Client: An arginine, with its long, positively charged side chain, sits on a helix at this site on a DRTGG domain-containing protein from Eubacteriales. My binder is a nanobody, numbered sequentially rather than by an antibody scheme.

Target: MLVSEIMKTVNATLLTKDLPGQRDISHAFSADMMSDVLAYADSHMLLITGLSNPQTIRTAEMLDISCVLYVRGKKPDELSLAMAKRNGITVLCSNLSMFDACGLLYQAGIRGGIINNGE

Starting nanobody: QVQLVESGGGLVQAGGSLRLSCAASGRFVDKLVIAWFRQAPGKEREFVAAVDYRGSTYYADSVKGRFTISRDNAKNTVFLQMNSLKPEDTAVYYCAAIAYIDPDDPNSGWDYWGQGTQVTVSS

In silico complex, binder last:
Amino acid sequence: MLVSEIMKTVNATLLTKDLPGQRDISHAFSADMMSDVLAYADSHMLLITGLSNPQTIRTAEMLDISCVLYVRGKKPDELSLAMAKRNGITVLCSNLSMFDACGLLYQAGIRGGIINNGE
Amino acid sequence: QVQLVESGGGLVQAGGSLRLSCAASGRFVDKLVIAWFRQAPGKEREFVAAVDYRGSTYYADSVKGRFTISRDNAKNTVFLQMNSLKPEDTAVYYCAAIAYIDPDDPNSGWDYWGQGTQVTVSS
Repeated sequence: MLVSEIMKTVNATLLTKDLPGQRDISHAFSADMMSDVLAYADSHMLLITGLSNPQTIRTAEMLDISCVLYVRGKKPDELSLAMAKRNGITVLCSNLSMFDACGLLYQAGIRGGIINNGE
Repeated sequence: QVQLVESGGGLVQAGGSLRLSCAASGRFVDKLVIAWFRQAPGKEREFVAAVDYRGSTYYADSVKGRFTISRDNAKNTVFLQMNSLKPEDTAVYYCAAIAYIDPDDPNSGWDYWGQGTQVTVSS
């Protein structure tokens, strides 16, 4: 799915309008604990989270994740947004719960990805 | 995943010194902020000191000037040098790690924790 299609699907606002390009996304990881994100997510995934402090964007940077969706009406603080823009990270925000955002994206064809070799 | 192992705790006389070690292992440990927390009996766990991956240091006011945090990236080990120890410093000391520290709210958001090491300062 392109970022524009994700935005329509979950009623998201794009907070990084000055970044170039559409991304094609097929997988996502959702968590509020960044230790789980570091363990199980990778660079091609959409990160879906309600954790709005700068830890989220720093974690995305460490994993080379390029797109982050905030849920529950959470928004990145000014420092987080500046870090995202500096690192080319696309930031979306939605008022949906994590469950509803994940559910709508799953119906649209997004999948959770593979955890370890062989599951 | 990330594992944190504390060592160097013990019994020491007031005015004495002690050095704690936190050995970190796992993916991304060289990019994490590593900190010390402490918890005295019947009290909440409180922030003591942190060092980020660039070597910037952060201290609680109660330990500033007495404690020094340092980092050896070659060994993925963080040290807390505790000087001029007081009975009030008696606590279990925990090593912790996080992707980013907020200087205005250092007590929240820590994901990785060690088992703790006891420090007892006798009067």

Consultant: That is target R58. Every structure and outcome here is computed, not measured. Each mutant is compared with the template, the best design so far. Edited residues are the binder's, and those they touch are the target's.

Client: L32 in CDR1 grazes L38 and M62. In CDR3, Y100 rests on P54, Q55 and L79, and Y112 on S35. How do L32→Y, Y100→S and Y112→L change binding?

Consultant: They erode predicted binding. No reliable pose emerges, so I can't single out a cause.

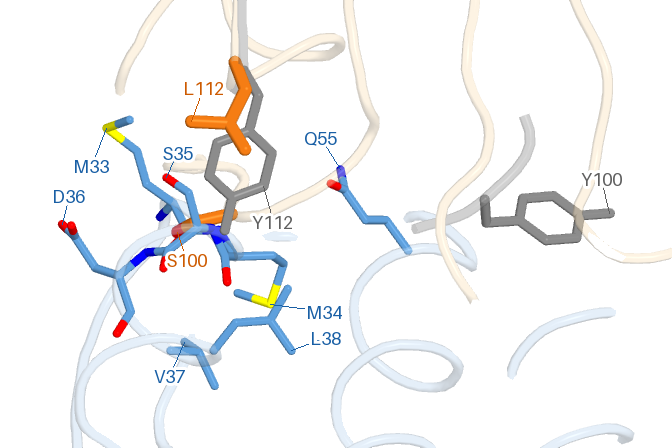
Y100→S and Y112→L overlaid near target S35 and Q55, with old side chains gray, new ones orange and target residues blue. The close-ups each come from a single predicted structure, whose polar contacts are dashed; a bond that most other predictions lack is treated as absent in the text.

Client: In CDR3, I98 lies against Q55, G109 brushes it, and D111 hydrogen-bonds to the S35 backbone. Would I98→L, G109→T and D111→T destabilise the complex?

Consultant: Yes, that is predicted. The placement is uncertain, though losing the aspartate's bond may contribute.

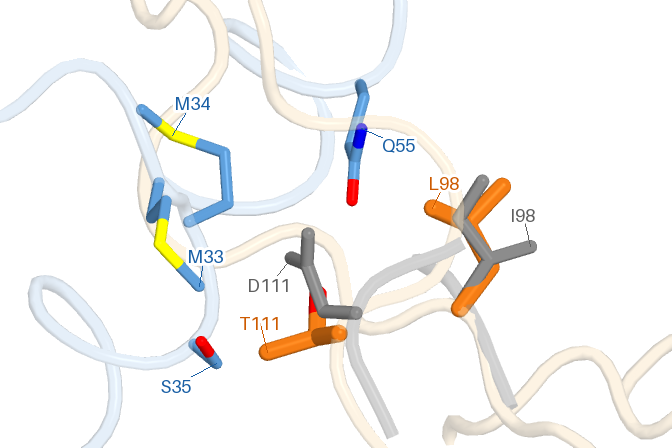
D111→T and I98→L overlaid near target M34, S35 and Q55.

Client: R27 in CDR1 skims L38, as G109 does Q55. Is binding impaired by R27→H with G109→I?

Consultant: Yes, predicted binding is impaired, with no dependable pose. Isoleucine may restrict a loop that needs glycine's flexibility.

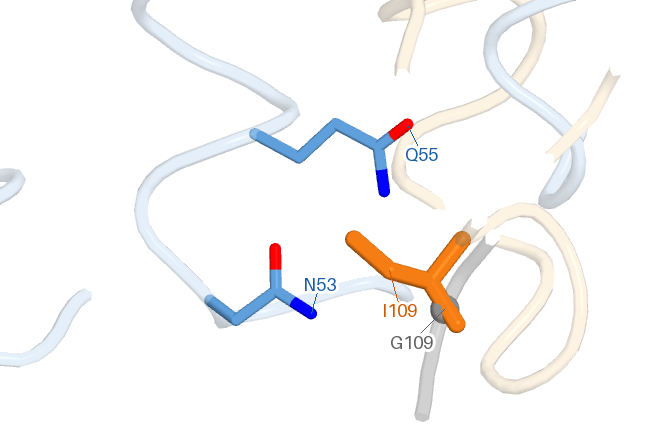
G109→I overlaid near target N53 and Q55.

Client: A99 in CDR3 sits against R58. What happens with A99→D plus G109→D, beside Q55?

Consultant: Predicted binding goes down. Aspartate could in principle pair with R58, but no convincing arrangement appears.

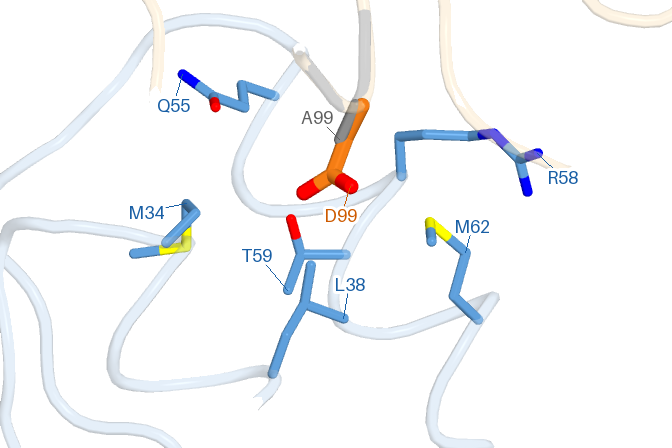
A99→D overlaid near target Q55, R58 and M62.

Client: Y53 in CDR2 leans on R58, and Y100 covers P54, Q55 and L79. What do Y53→N and Y100→R do?

Consultant: They weaken modelled binding and leave the pose unresolved. Two rings go, and the added positive charge may repel R58.

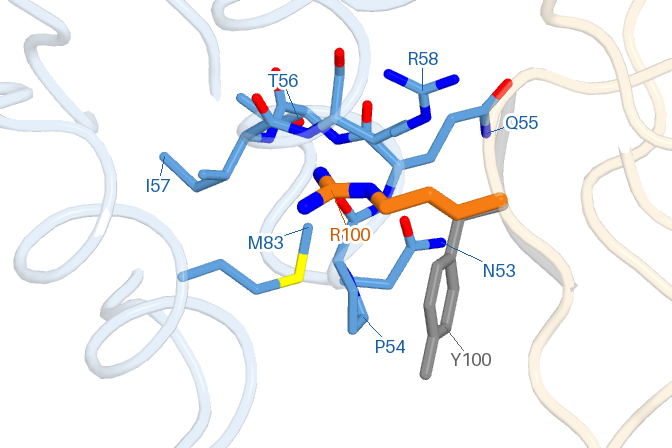
Y100→R overlaid near target P54, Q55 and R58.

Client: Would L32→M near M62, I98→V at Q55 and Y100→L over P54 and L79 destabilise the complex?

Consultant: Yes, I expect so. All three new side chains are hydrophobic, but without a trustworthy pose the loss is unexplained.

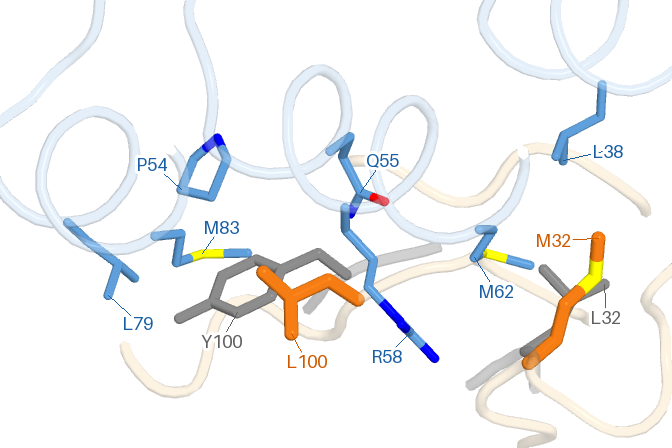
Y100→L and L32→M beside target P54, R58 and M62.

Client: In CDR1, F28 nestles against L38, M62 and L63, while K31 touches M62 and bonds to R58 through its backbone. Do F28→L and K31→T impair binding?

Consultant: Yes, as modelled, and the pose is doubtful. Threonine may be too short to replace lysine against M62. The starting design remains the template.

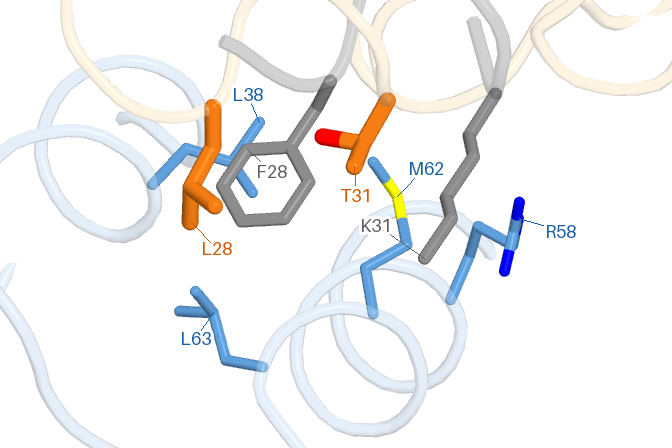
F28→L and K31→T beside target L38, R58, M62 and L63.

Client: Y100 meets P54, Q55 and L79, I101 has no lasting contact, and D111 bonds to S35. What happens with Y100→S, I101→F and D111→W?

Consultant: Predicted binding goes up, making this the template. W111 spreads over M34, S35 and Q55. S100 loses L79 but touches R58, and F101 makes no stable contact. Binder backbone bonds form from S100 to Q55, and from A99 to Q55 and R58. A ring covering nonpolar M34 plausibly helps, though no edit is isolated.

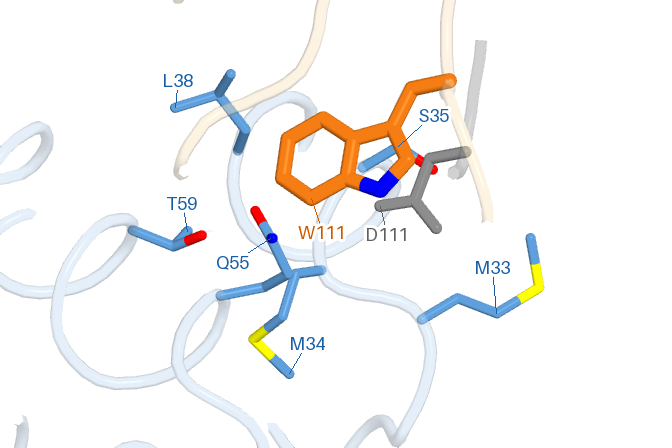
D111→W beside target M34, S35 and Q55.

Client: R27 still skims L38, and Y53 lies on R58. How do R27→F and Y53→I affect binding?

Consultant: They erode it sharply in the prediction, leaving no credible pose. Isoleucine may be a poor substitute for a ring, which can stack against arginine.

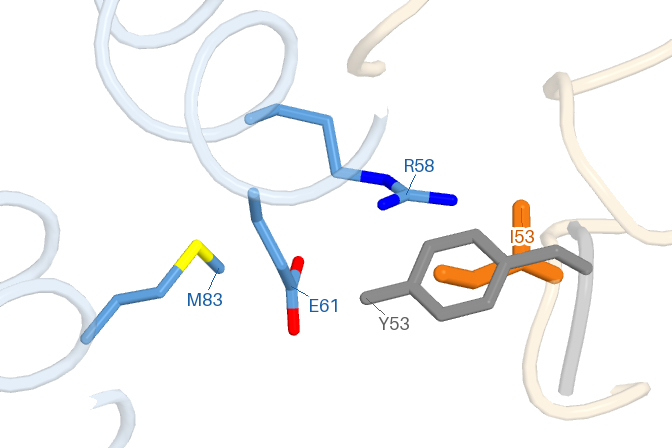
Y53→I overlaid near target R58, E61 and M83.

Client: L32 now contacts M62, S100 meets P54, Q55 and R58, and Y112 grazes S35 and L38. Would L32→Q, S100→A and Y112→E destabilise the complex?

Consultant: Yes, a large destabilisation is predicted, with no settled pose. Polar replacements may suit nonpolar M62 and L38 poorly.

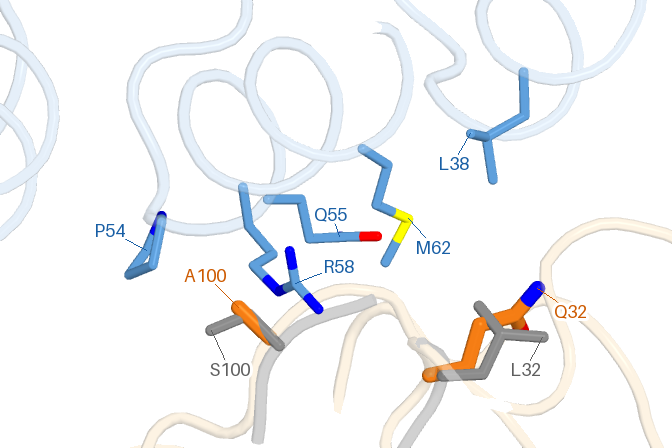
S100→A and L32→Q beside target Q55, R58 and M62.

Client: K31, Y53 and S100 all contact R58. Is binding impaired by K31→G, Y53→I and S100→R?

Consultant: Yes, severely, the predictions say. The geometry is unclear, but removing packing around R58 while adding a like charge could explain it.

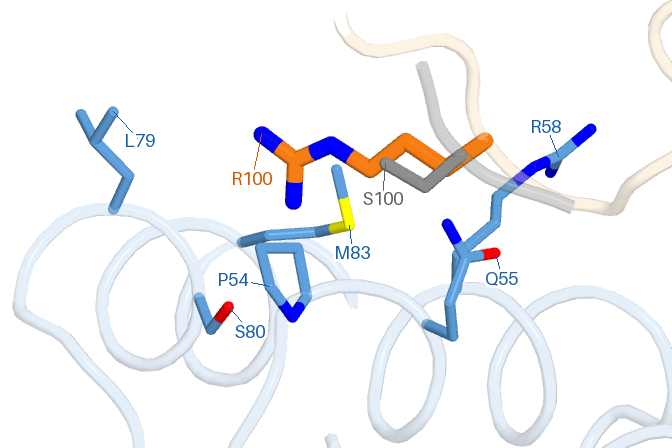
S100→R beside target P54, Q55 and R58.

Client: F28 touches L38, M62 and L63, and D30 has no regular partner. What happens with F28→L and D30→S?

Consultant: Predicted binding rises, and this becomes the template. L28 keeps all three contacts, while S30 stays unengaged. Binder R27 now hydrogen-bonds to the backbone of L38 and A41, and binder K31 to that of M62. Perhaps these edits let CDR1 settle closer. Leucine's earlier setback came alongside K31→T, on another template.

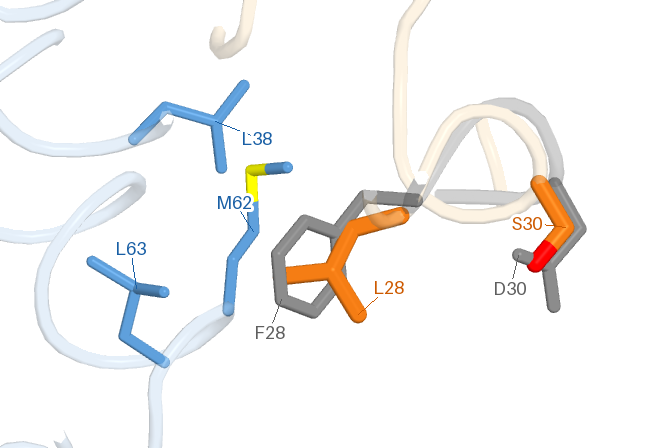
F28→L and D30→S beside target L38, M62 and L63.

Client: With L28 on that patch and Y53 on R58, what do L28→F and Y53→M do?

Consultant: They greatly reduce modelled binding. F28 reaches the same residues, but those new bonds from binder R27 and K31 vanish, and M53 scarcely reaches R58. Either a shifted CDR1 or the missing tyrosine could be responsible.

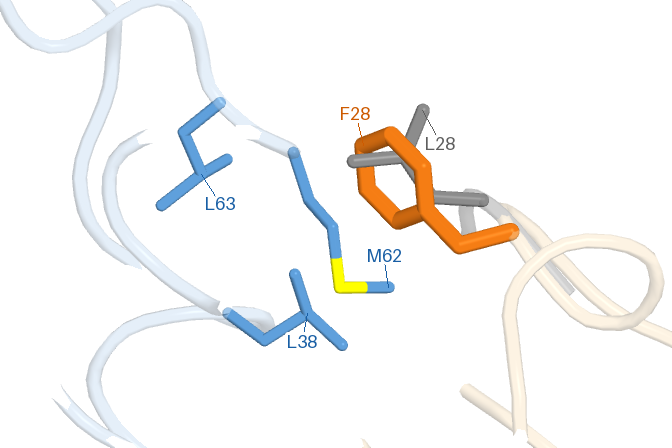
L28→F beside target L38, M62 and L63.

Client: Y53 rests on R58, and I98 on Q55. Would Y53→Q and I98→Q destabilise the complex?

Consultant: Yes, markedly, by prediction. Q53 still touches R58. Binder Q98, W111 and the G109 backbone gain hydrogen bonds to Q55, but the backbone bonds to it from A99 and S100 disappear. New bonds apparently need not compensate for the original fit.

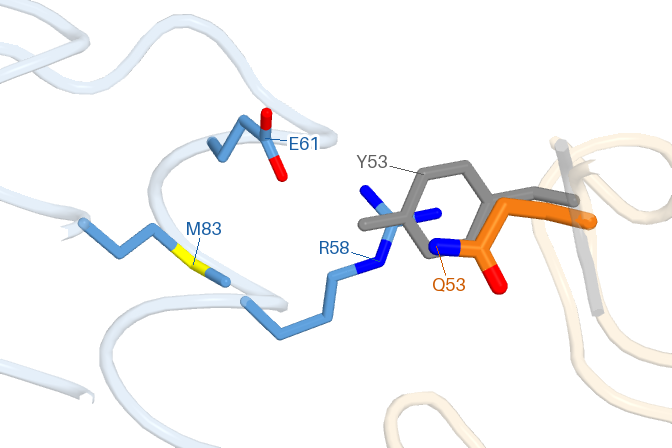
Y53→Q beside target R58, E61 and M83.

Client: At those same contacts with R58 and Q55, do Y53→M and I98→P impair binding?

Consultant: Yes, a steep drop is predicted, with no clear placement. Proline may distort CDR3, and the ring at R58 is gone again.

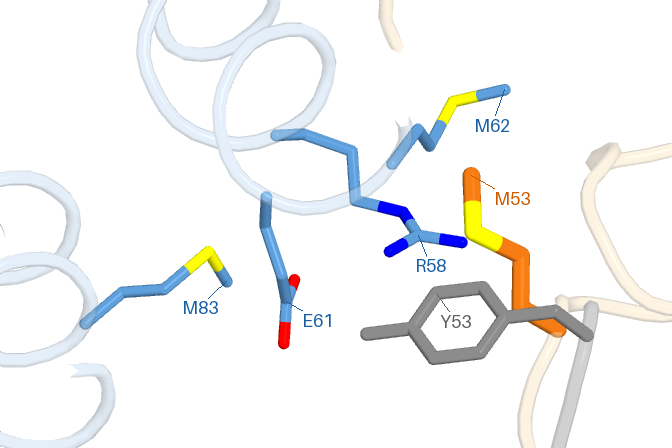
Y53→M overlaid near target R58, E61 and M62.

Client: S100 touches R58 and bonds to Q55 through its backbone, and W111 covers M34, S35 and Q55. What happens with S100→Y and W111→F?

Consultant: Predicted binding improves, so this is the new template. Y100 keeps the backbone bond and spans P54, Q55, R58, L79 and M83. F111 adds L38, although binder L28 loses L38 and binder K31 loses its bond to M62. Broader nonpolar coverage probably outweighs those losses, suggesting that serine was not behind the earlier gain.

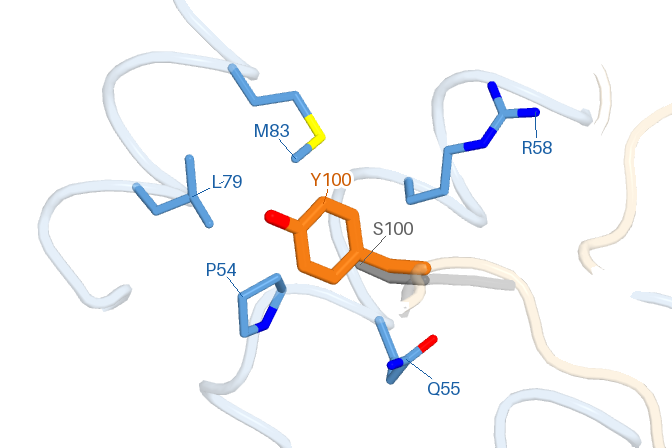
S100→Y beside target P54, Q55, R58, L79 and M83.

Client: I98 lies on Q55, and F111 on M34, S35, L38 and Q55. How do I98→A and F111→W change binding?

Consultant: They lower predicted binding. A98 loses contact, and W111 gives up L38 while bonding to Q55. Binder L28 and K31 recover their lost contacts, and G109 bonds to Q55. However, binder Y112 leaves L38, and A99 and Y100 lose their backbone bonds to Q55. Isoleucine may help hold CDR3 in place.

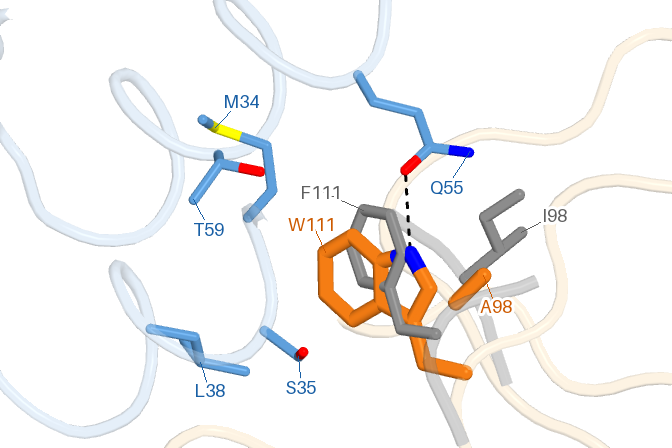
F111→W and I98→A beside target M34, L38 and Q55.

Client: R27 bonds to the backbone of L38 and A41, and Y100 stretches from P54 to M83. Would R27→K and Y100→S destabilise the complex?

Consultant: Yes, the modelled complex is less stable. K27 bonds only to L38, and S100 keeps just R58 and its backbone bond to Q55. Lysine lacks arginine's forked tip and serine lacks tyrosine's reach, so both may contribute.

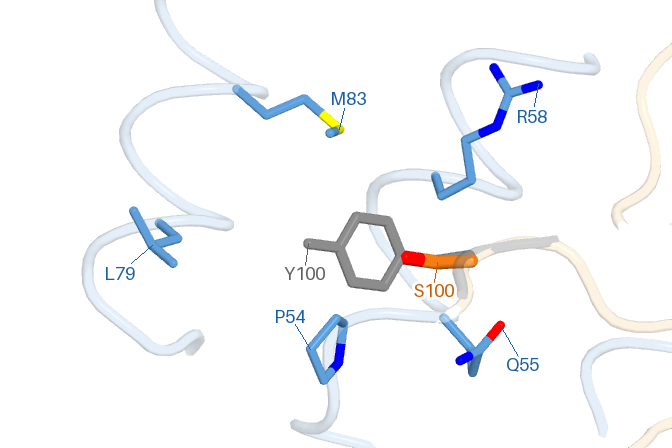
Y100→S beside target P54, R58, L79 and M83.

Client: Which design is best overall?

Consultant: The one carrying F28→L, D30→S, I101→F and D111→F, with Y100 restored. Its interface is confidently modelled, and its predicted binding is far better than at the start.

Final nanobody: QVQLVESGGGLVQAGGSLRLSCAASGRLVSKLVIAWFRQAPGKEREFVAAVDYRGSTYYADSVKGRFTISRDNAKNTVFLQMNSLKPEDTAVYYCAAIAYFDPDDPNSGWFYWGQGTQVTVSS

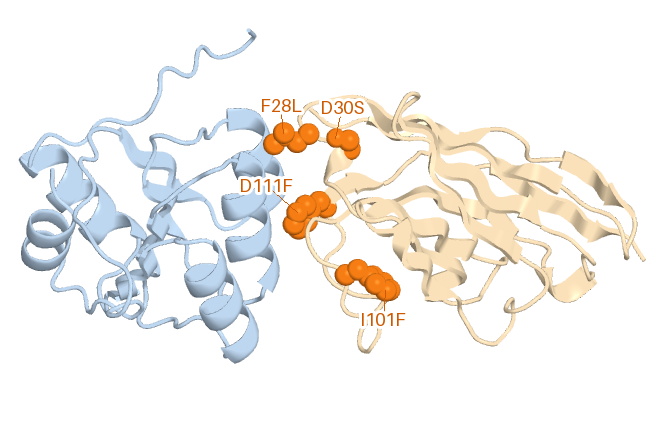
The final complex, with the target pale blue, the binder pale orange and side chains that differ from the start as orange spheres.

Client: What does this target want from a binder?

Consultant: The predictions favor rings on its helical surface: binder Y100 across P54, L79 and M83, F111 on M34 and L38, Y112 by S35 and L38, and Y53 against R58. Binder I98 packs against Q55, while the backbone of small A99 bonds to Q55 and R58. In CDR1, they favor leucines at 28 and 32 and the long K31 against target M62, with R27 reaching the backbone of L38 and A41.

They argue against replacing binder Y53, I98 or G109, shortening K31, adding positive charge near target R58, or trading CDR3's backbone bonds to Q55 for others. Every mutant combines edits, so each single-position preference remains an inference.